# Mutations in a nanobody designed against the GTP-binding protein Era

The target is the GTP-binding protein Era from Alphaproteobacteria.

Target sequence: MSRIASEFWVKAYLKTLLLRGISAFVTSRGDDQAGAILIKLVPLDGTSTLYQKGLDLDTGAPTWTVFAQGDESEVDAMIARQRSFDPDLWVLEVENPLNDAHLIDP

Starting nanobody (VHH), numbered sequentially along the chain: EVQLVESGGGLVQAGGSLRLSCAASGFSISSNIMDWYRQAPGKQRVVVASIKSSGEIAYSNSVKGRFTISRDNAKNTVYLQMNSLKPEDTAVYYCAAWVLDSNVNVKVYWGQGTQVTVSS

Predicted complex (target, then binder):
């Protein structure tokens, strides 16, 4: 089945978070059709986790993987690095003290 | 102890070539993200090339088609081949490693830098 456009995926994901009462927003808008998506989870304790689309090594299916984790400043530096290589990149920030981004299928 | 040591910088005329080397110790380059950054006088340090553990390579638009990143895992060394050099490429070039521990915690390590000067 064809992948949906990145903009539609982002809107759907943000709606699921809104319905859960979770604060989330687009910090950098990417390409509407095929932009890659990074998701920054901020539990508001000075740390952060950065998710990127990868492949499940057992099934070959797309899945979210932890790309980076640690002090929020280190994660922000990693985000800046990725953006410098990919101007089409979407970056989403999810603020949830329970440390859960409620990721949906990529 | 993680260490990164750059070499190969120098003075070259515009249109010329240089090859930078980054010798790594204290970790395996094959398991980590390795970058080249540059910092021109009075400017922020910016990434120009990257090679991931998978071997996936990326370049900034300013160097794409002119610079080539590569690695030799047996020598634990990363290279930057710089061709068609321009005066705007003048900068201190830094090797960087994004090293992940067993808990996927990210740390960045820097070399001391090597000066590249391109004369017009």
């Amino acid at each position: 089945m064809s992948r949906i456009a990145s903009e539609f995926w982002v809107k759907a994901y943000l709606k699921t978070l809104l319905l859960r009462g979770i604060s989330a927003f687009v910090t950098s808008r990417g390409d509407d059709q095929a932009g890659a998506i990074l998701i920054k989870l901020v539990p508001l304790d000075g740390t952060s986790t950065l998710y990127q689309k990868g492949l499940d090594l057992d099934t070959g299916a797309p899945t979210w993987t932890v790309f980076a984790q640690g002090d929020e400043s280190e994660v922000d530096a990693m985000i800046a690095r990725q953006r410098s290589f990919d101007p089409d990149l979407w970056v989403l920030e999810v603020e949830n003290p329970l440390n859960d981004a409620h990721l949906i299928d990529p | 102890e993680v260490q990164l040591v750059e070499s190969g910088g120098g003075l070259v005329q515009a249109g010329g070539s240089l090859r930078l080397s980054c010798a790594a110790s204290g970790f395996s380059i094959s398991s980590n993200i390795m970058d080249w950054y540059r910092q021109a006088p009075g400017k922020q340090r910016v990434v120009v090339a990257s090679i991931k553990s998978s071997g996936e390579i990326a370049y900034s638009n300013s160097v794409k088609g002119r610079f080539t990143i590569s690695r030799d895992n047996a020598k634990n060394t990363v290279y930057l081949q710089m061709n068609s050099l321009k005066p705007e490429d003048t900068a201190v070039y830094y090797c960087a490693a994004w090293v992940l521990d067993s808990n996927v915690n990210v740390k960045v390590y820097w070399g001391q830098g090597t000066q590249v000067t391109v004369s017009s």

All structures and effects on binding are computed predictions, plausible estimates that have not been measured.

Step 1. Leucine in place of Val104, in the binder's CDR3 loop, ranks higher than the starting design. The valine only grazes target Val66 and Gln69, whereas the leucine packs against Val66 and forms a backbone-to-backbone hydrogen bond with Gln69. Nearby, binder Asn103 gains a backbone hydrogen bond to target Gln69, and binder Val106 and Lys107 come to rest against target Glu74. The longer side chain may help seat the loop along the target's strand. This variant becomes the current lead.

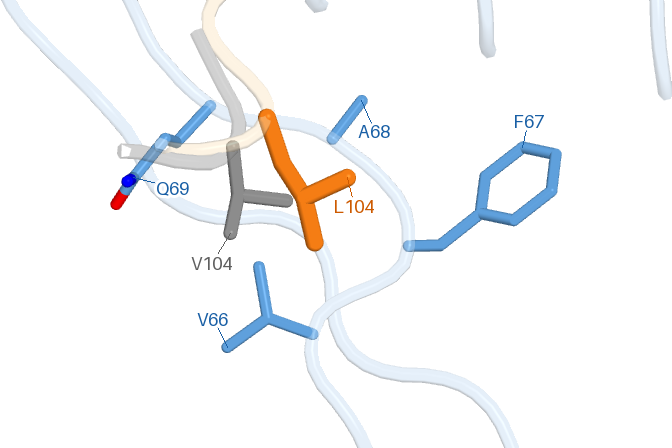
Leucine in place of Val104 near target Val66, Phe67, Ala68 and Gln69, with the old side chain in gray, the new one in orange and target residues in blue. Here and below, any dashes link polar atoms that lie close in one sampled model; the text counts only contacts that most of the models share.

Step 2. With arginine in place of Asp35 in CDR1 and histidine in place of Val108 in CDR3, the design ranks lower than the current lead. Asp35 lies against target Arg81 and forms a salt bridge with it, while the backbone of Val108 hydrogen-bonds to target Glu74. The variant adopts a different pose, in which neither new residue keeps a steady contact. Repulsion between the two arginines is a plausible cause, but the effects of the two mutations cannot be separated. Neither is kept.

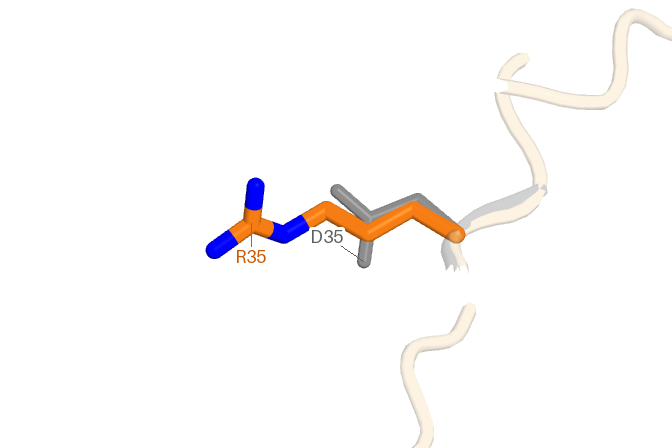
Arginine in place of Asp35, with the previous binder superposed on the variant's pose and no target residues drawn.

Step 3. Aspartate in place of Trp98 in CDR3 ranks far lower. The tryptophan spreads its ring across Ala77, Met78 and Arg81 on the target's helix, and the variant cannot be placed on the target with confidence. A short, charged side chain probably covers too little of this surface and is costly to bury there. Trp98 stays.

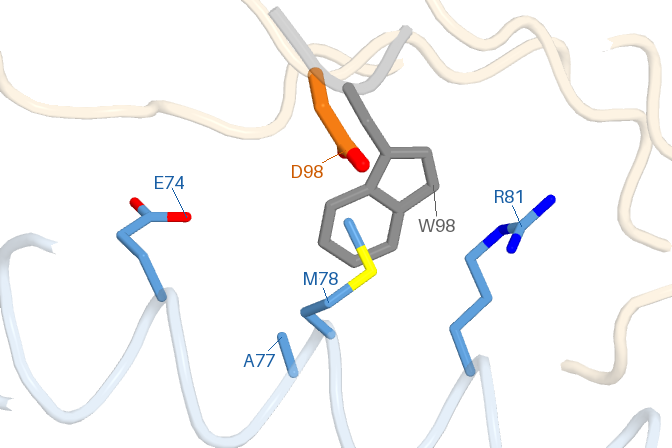
Aspartate in place of Trp98, overlaid on the earlier pose with target Glu74, Ala77, Met78 and Arg81.

Step 4. Tryptophan in place of Asp35 also ranks far lower than the current lead. The mutation removes the carboxylate that pairs with target Arg81, and no reliable binding arrangement is predicted. Together with step 2, this suggests that the position needs a compact, negatively charged residue, although lost charge and added bulk could each contribute. The aspartate is retained.

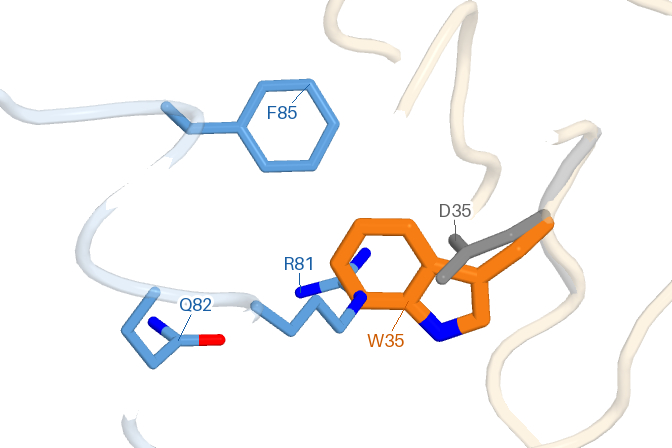
Tryptophan in place of Asp35, overlaid on the earlier pose with target Arg81, Gln82 and Phe85.

Step 5. Two CDR3 mutations, isoleucine in place of Asn105 and tryptophan in place of Val106, give a design that ranks far lower. Asn105 only brushes target Gln69 and Gly70, but Val106 sits against target Ala68 and Glu74 and pairs its backbone with that of Gln69. The variant's position on the target is uncertain. A bulky ring at 106 could push the two backbones apart, though a contribution from Ile105 cannot be excluded. Both mutations are dropped.

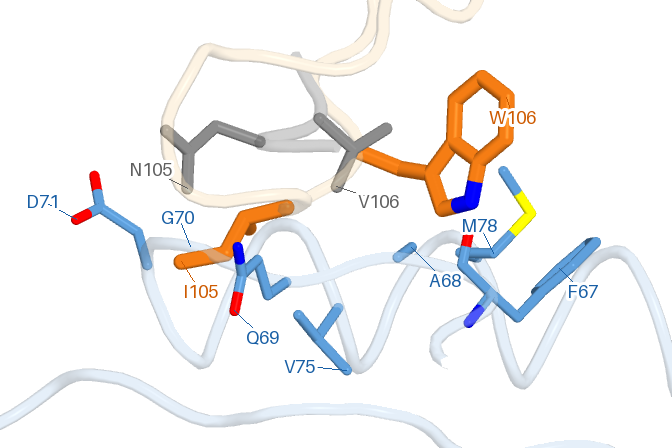
Tryptophan in place of Val106 and isoleucine in place of Asn105, overlaid on the earlier pose with target residues including Ala68, Gln69, Gly70 and Met78.

Step 6. The design with aspartate in place of Ser50, in CDR2, ranks far lower and is set aside. The serine hydrogen-bonds to target Arg81 and rests against target Phe85, while the variant yields no dependable pose. An acid might seem a good partner for Arg81, but it would also put a charge beside the nonpolar ring of Phe85, and binder Asp35 already pairs with that arginine. A neutral hydroxyl appears to suit the site better.

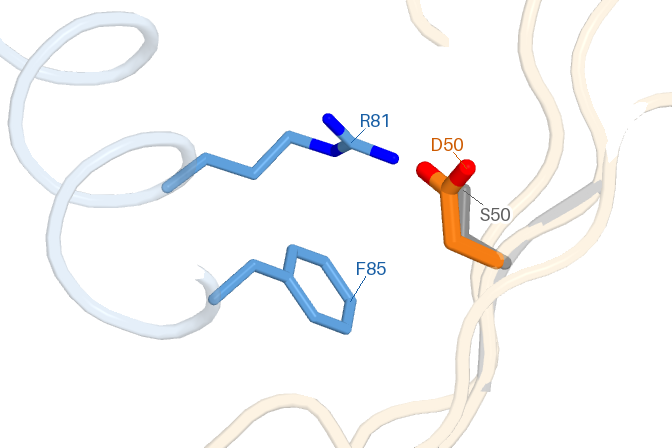
Aspartate in place of Ser50, overlaid on the earlier pose with target Arg81 and Phe85.

Step 7. Glutamate in place of Trp98 ranks far lower. The ring that covers target Ala77, Met78 and Arg81 is again removed, and the prediction settles on no convincing complex. Glutamate reaches farther than aspartate, yet any attraction to Arg81 seems unable to make up for the lost packing. The current lead is unchanged.

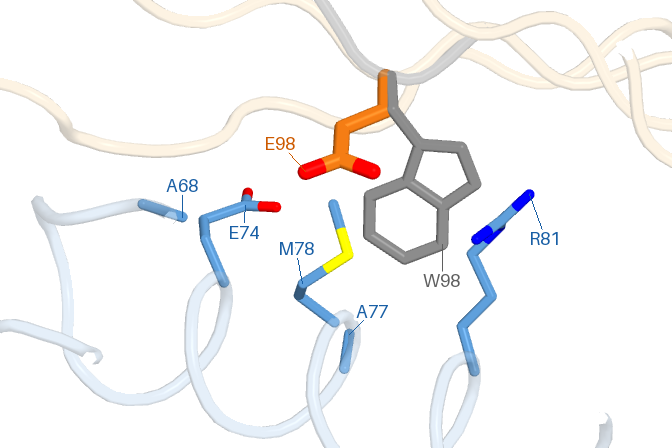
Glutamate in place of Trp98, overlaid on the earlier pose with target Ala68, Glu74, Ala77, Met78 and Arg81.

Step 8. With arginine in place of Ser50, the variant ranks lower than the current lead. The serine's contacts with target Arg81 and Phe85 give way to a pose too uncertain to interpret. A long, positive side chain could both crowd the site and repel Arg81. Neither charge tried here matches the serine, which stays.

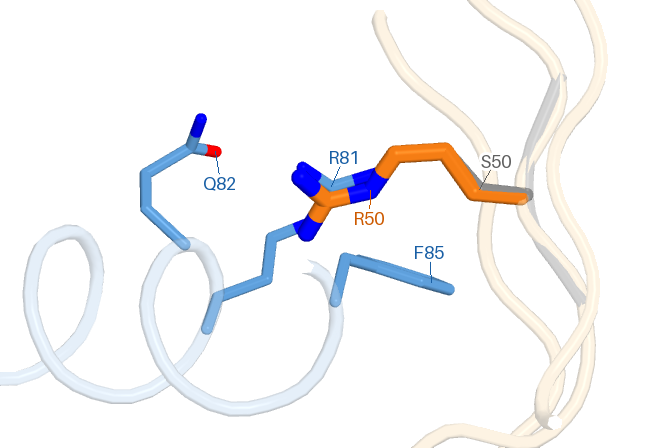
Arginine in place of Ser50, overlaid on the earlier pose with target Arg81, Gln82 and Phe85.

Step 9. Leucine in place of Ile57 in CDR2, combined with leucine in place of Asn103 in CDR3, ranks higher. Position 57 has no lasting contact with the target before or after. Position 103 keeps its hydrogen bond to target Gln69, which is made through the backbone and so does not need the asparagine's amide. The contacts do not explain the gain, and neither mutation can be credited alone. Both are carried into the current lead.

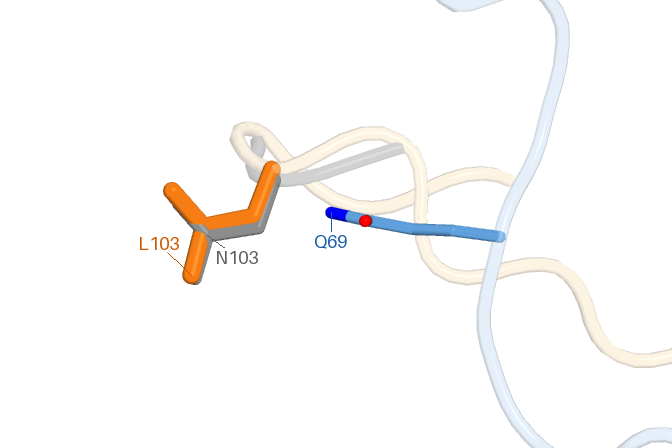
Leucine in place of Asn103, beside target Gln69.

Step 10. Aspartate in place of Ser50, now made in the updated lead, again ranks far lower. As in step 6, a serine that engages target Arg81 and Phe85 is lost and the binder has no well-defined placement. The leucines at 57 and 103 evidently do not make the acid tolerable, and it is not adopted.

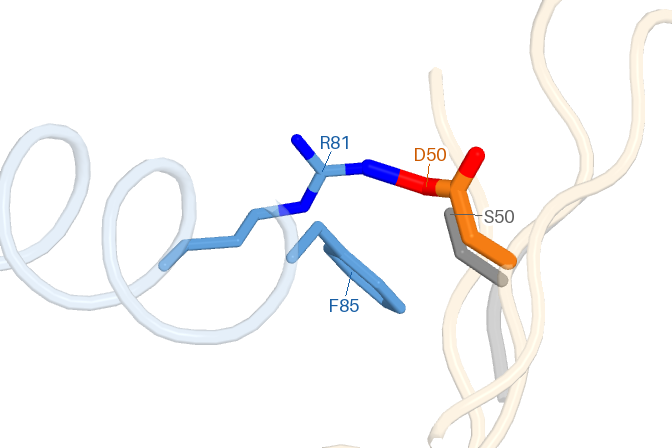
Aspartate in place of Ser50, beside target Arg81 and Phe85.

Step 11. In CDR1, glutamate in place of Ile33 ranks far lower than the current lead. The isoleucine makes only glancing contact with target Met78 and Arg81, yet the variant cannot be docked with confidence. So slight a contact does not readily explain so large a fall. One possibility is that the new charge is poorly solvated next to the methionine. Ile33 is kept.

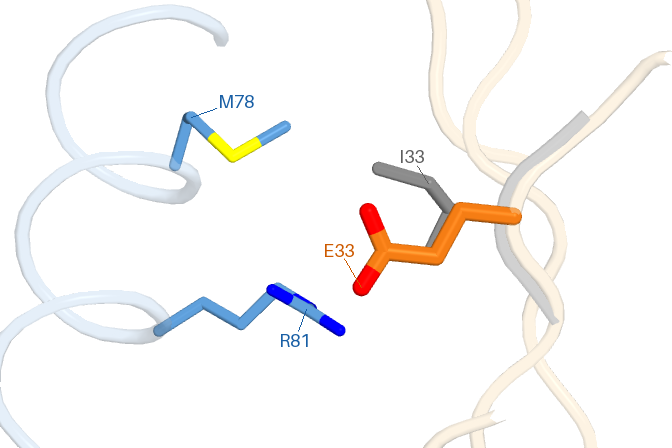
Glutamate in place of Ile33, overlaid on the earlier pose with target Met78 and Arg81.

Step 12. Phenylalanine in place of Trp98 ranks lower. The smaller ring still lies against target Ala77, Met78 and Arg81, but a salt bridge between binder Lys107 and target Glu74 disappears. The drop is milder than with either acid, which suggests that an aromatic face supplies much of what this site needs and that the larger indole supplies it better. The tryptophan remains.

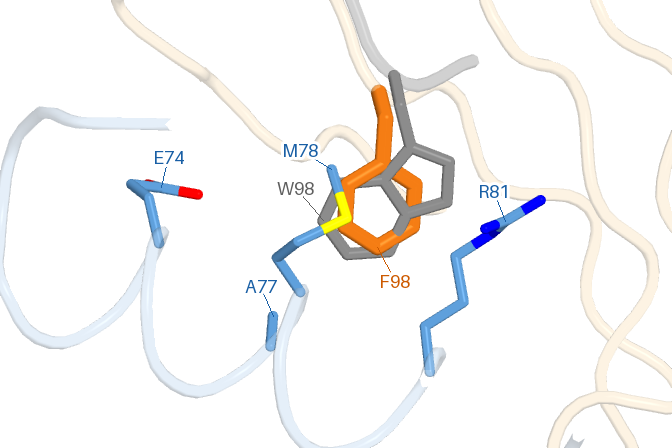
Phenylalanine in place of Trp98, beside target Glu74, Ala77, Met78 and Arg81.

Step 13. A variant with isoleucine in place of Ser50 ranks far lower and is discarded. The isoleucine packs against both target Arg81 and Phe85, but it has no hydroxyl to keep the hydrogen bond to Arg81. With acidic, basic and hydrophobic replacements all ranking below serine, the position seems to call for a small, uncharged hydrogen-bonding side chain.

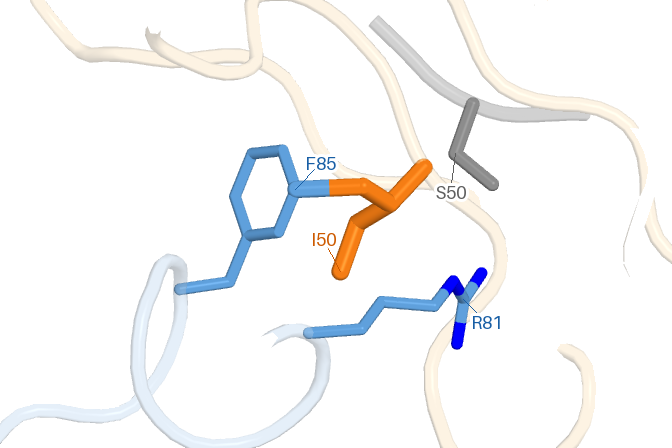
Isoleucine in place of Ser50, beside target Arg81 and Phe85.

Step 14. Aspartate in place of Leu100 in CDR3 ranks far lower. The leucine lightly touches Phe67 and Ala68 on the target's strand, and the variant has no trustworthy pose. Both of those target side chains are nonpolar, so a carboxylate approaching them would probably shed water without gaining a partner. The mutation is not kept.

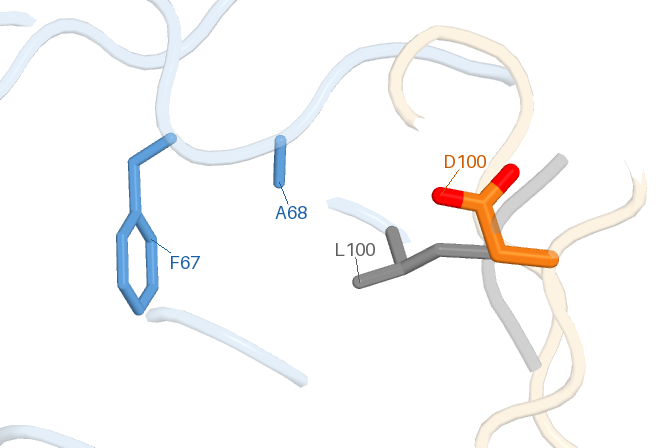
Aspartate in place of Leu100, beside target Phe67 and Ala68.

Step 15. With tyrosine in place of Val108, the design ranks far lower than the current lead. Val108 hydrogen-bonds to target Glu74 through its backbone, and the variant's binding mode is unresolved. Tyrosine could in principle make the same bond, so its bulk may instead disturb the shape of CDR3. That reading is also compatible with the histidine of step 2. The valine stays.

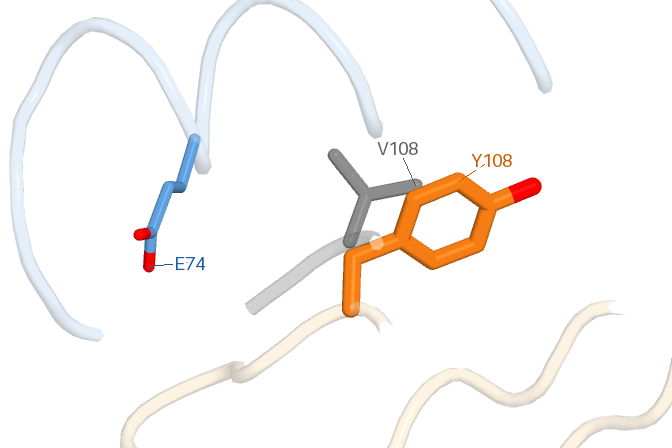
Tyrosine in place of Val108, beside target Glu74.

Step 16. Phenylalanine in place of Leu100 ranks far higher. Where the leucine only skims target Phe67 and Ala68, the phenylalanine packs against Ala68. A larger, flat hydrophobic side chain probably fills space that leucine leaves open, and a preference for nonpolar contact also fits the result with aspartate. Phe100 joins the current lead.

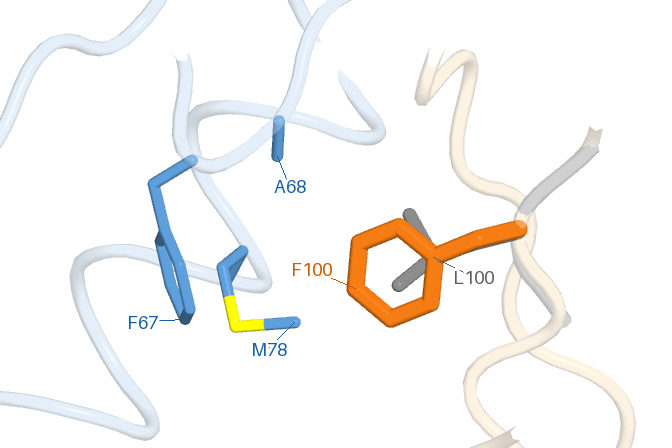
Phenylalanine in place of Leu100, beside target Phe67, Ala68 and Met78.

Step 17. Against this new lead, tyrosine in place of Val106 ranks far lower. The valine fits against target Ala68 and Glu74 while its backbone bonds to that of Gln69, and with tyrosine no credible complex emerges. This single mutation supports the inference from step 5 that there is too little room here for a large aromatic ring. Val106 is retained.

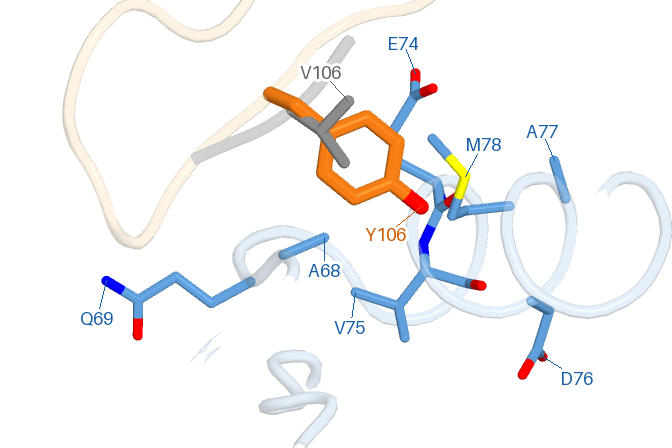
Tyrosine in place of Val106, overlaid on the earlier pose with target residues including Ala68, Gln69, Glu74 and Met78.

Step 18. Glycine in place of Leu104, together with isoleucine in place of Val106, ranks far lower. Gly104 loses the packing against target Val66 and the backbone hydrogen bond with Gln69, which it now scarcely reaches. Ile106 keeps the valine's contacts and adds one with target Met78, but binder Phe100 no longer packs against target Ala68. A more flexible glycine may loosen the loop, or the larger isoleucine may displace Phe100; this step cannot distinguish the two. Neither mutation is carried forward.

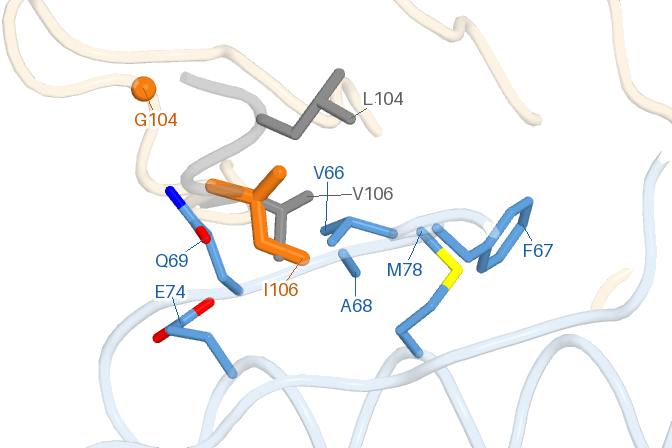
Isoleucine in place of Val106 and glycine in place of Leu104, beside target Val66, Phe67, Ala68, Gln69, Glu74 and Met78.

Step 19. Asparagine in place of Leu104 ranks about level with the current lead. It keeps the backbone pairing with target Gln69 and trades packing against target Val66 for a hydrogen bond to that residue's backbone. Target Glu74, meanwhile, loses its contact with binder Val106 and its salt bridge with binder Lys107. The gains and losses appear to cancel. Asparagine and leucine are similar in length, so reach may matter more here than hydrophobicity. Leu104 stays.

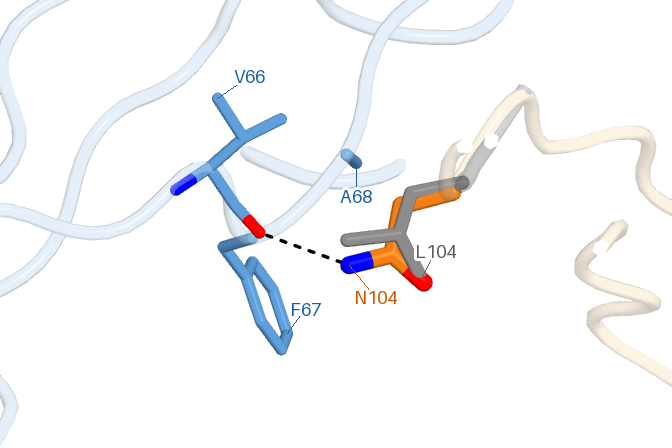
Asparagine in place of Leu104, beside target Val66, Phe67 and Ala68.

The best design overall is the lead from step 16. It carries leucine in place of each of Ile57, Asn103 and Val104, and phenylalanine in place of Leu100. It ranks far higher than the starting design, and its interface is predicted with confidence.

Final sequence: EVQLVESGGGLVQAGGSLRLSCAASGFSISSNIMDWYRQAPGKQRVVVASIKSSGELAYSNSVKGRFTISRDNAKNTVYLQMNSLKPEDTAVYYCAAWVFDSLLNVKVYWGQGTQVTVSS

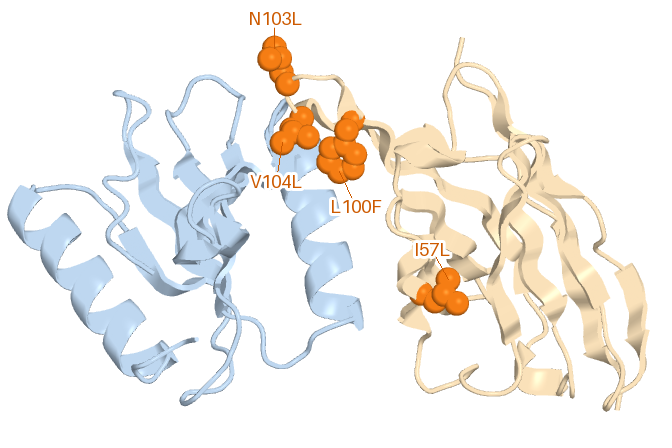
The whole final complex, with the target in pale blue, the binder in pale orange and the side chains that differ from the start as orange spheres.

The predictions favor a binder that engages both a helix and a strand of Era. On the helix, target Arg81 is central, and is best met by an aspartate at binder position 35 for the salt bridge, a small, neutral serine at 50 for the hydrogen bond, and a broad aromatic ring at 98, preferably tryptophan, which also covers target Ala77 and Met78. Binder Val47 and Ala58 join Ser50 against target Phe85, although alternatives to those two are untested.

Along the strand, the predictions favor phenylalanine at binder position 100 against target Ala68, a side chain with the reach of leucine or asparagine at 104 beside target Val66, and a compact valine at both 106 and 108. These presumably hold CDR3 so that the backbone at 103, 104 and 106 can bond to target Gln69, while Lys107 and the backbone at 108 engage target Glu74. The leucines at 57 and 103 are supported only as a pair.

To preserve predicted binding, a design should avoid acidic residues at binder positions 33, 50, 98 and 100, bulky replacements at 35 and 50, and large aromatic rings at 106 and 108. Glycine at 104 combined with isoleucine at 106 is also disfavored.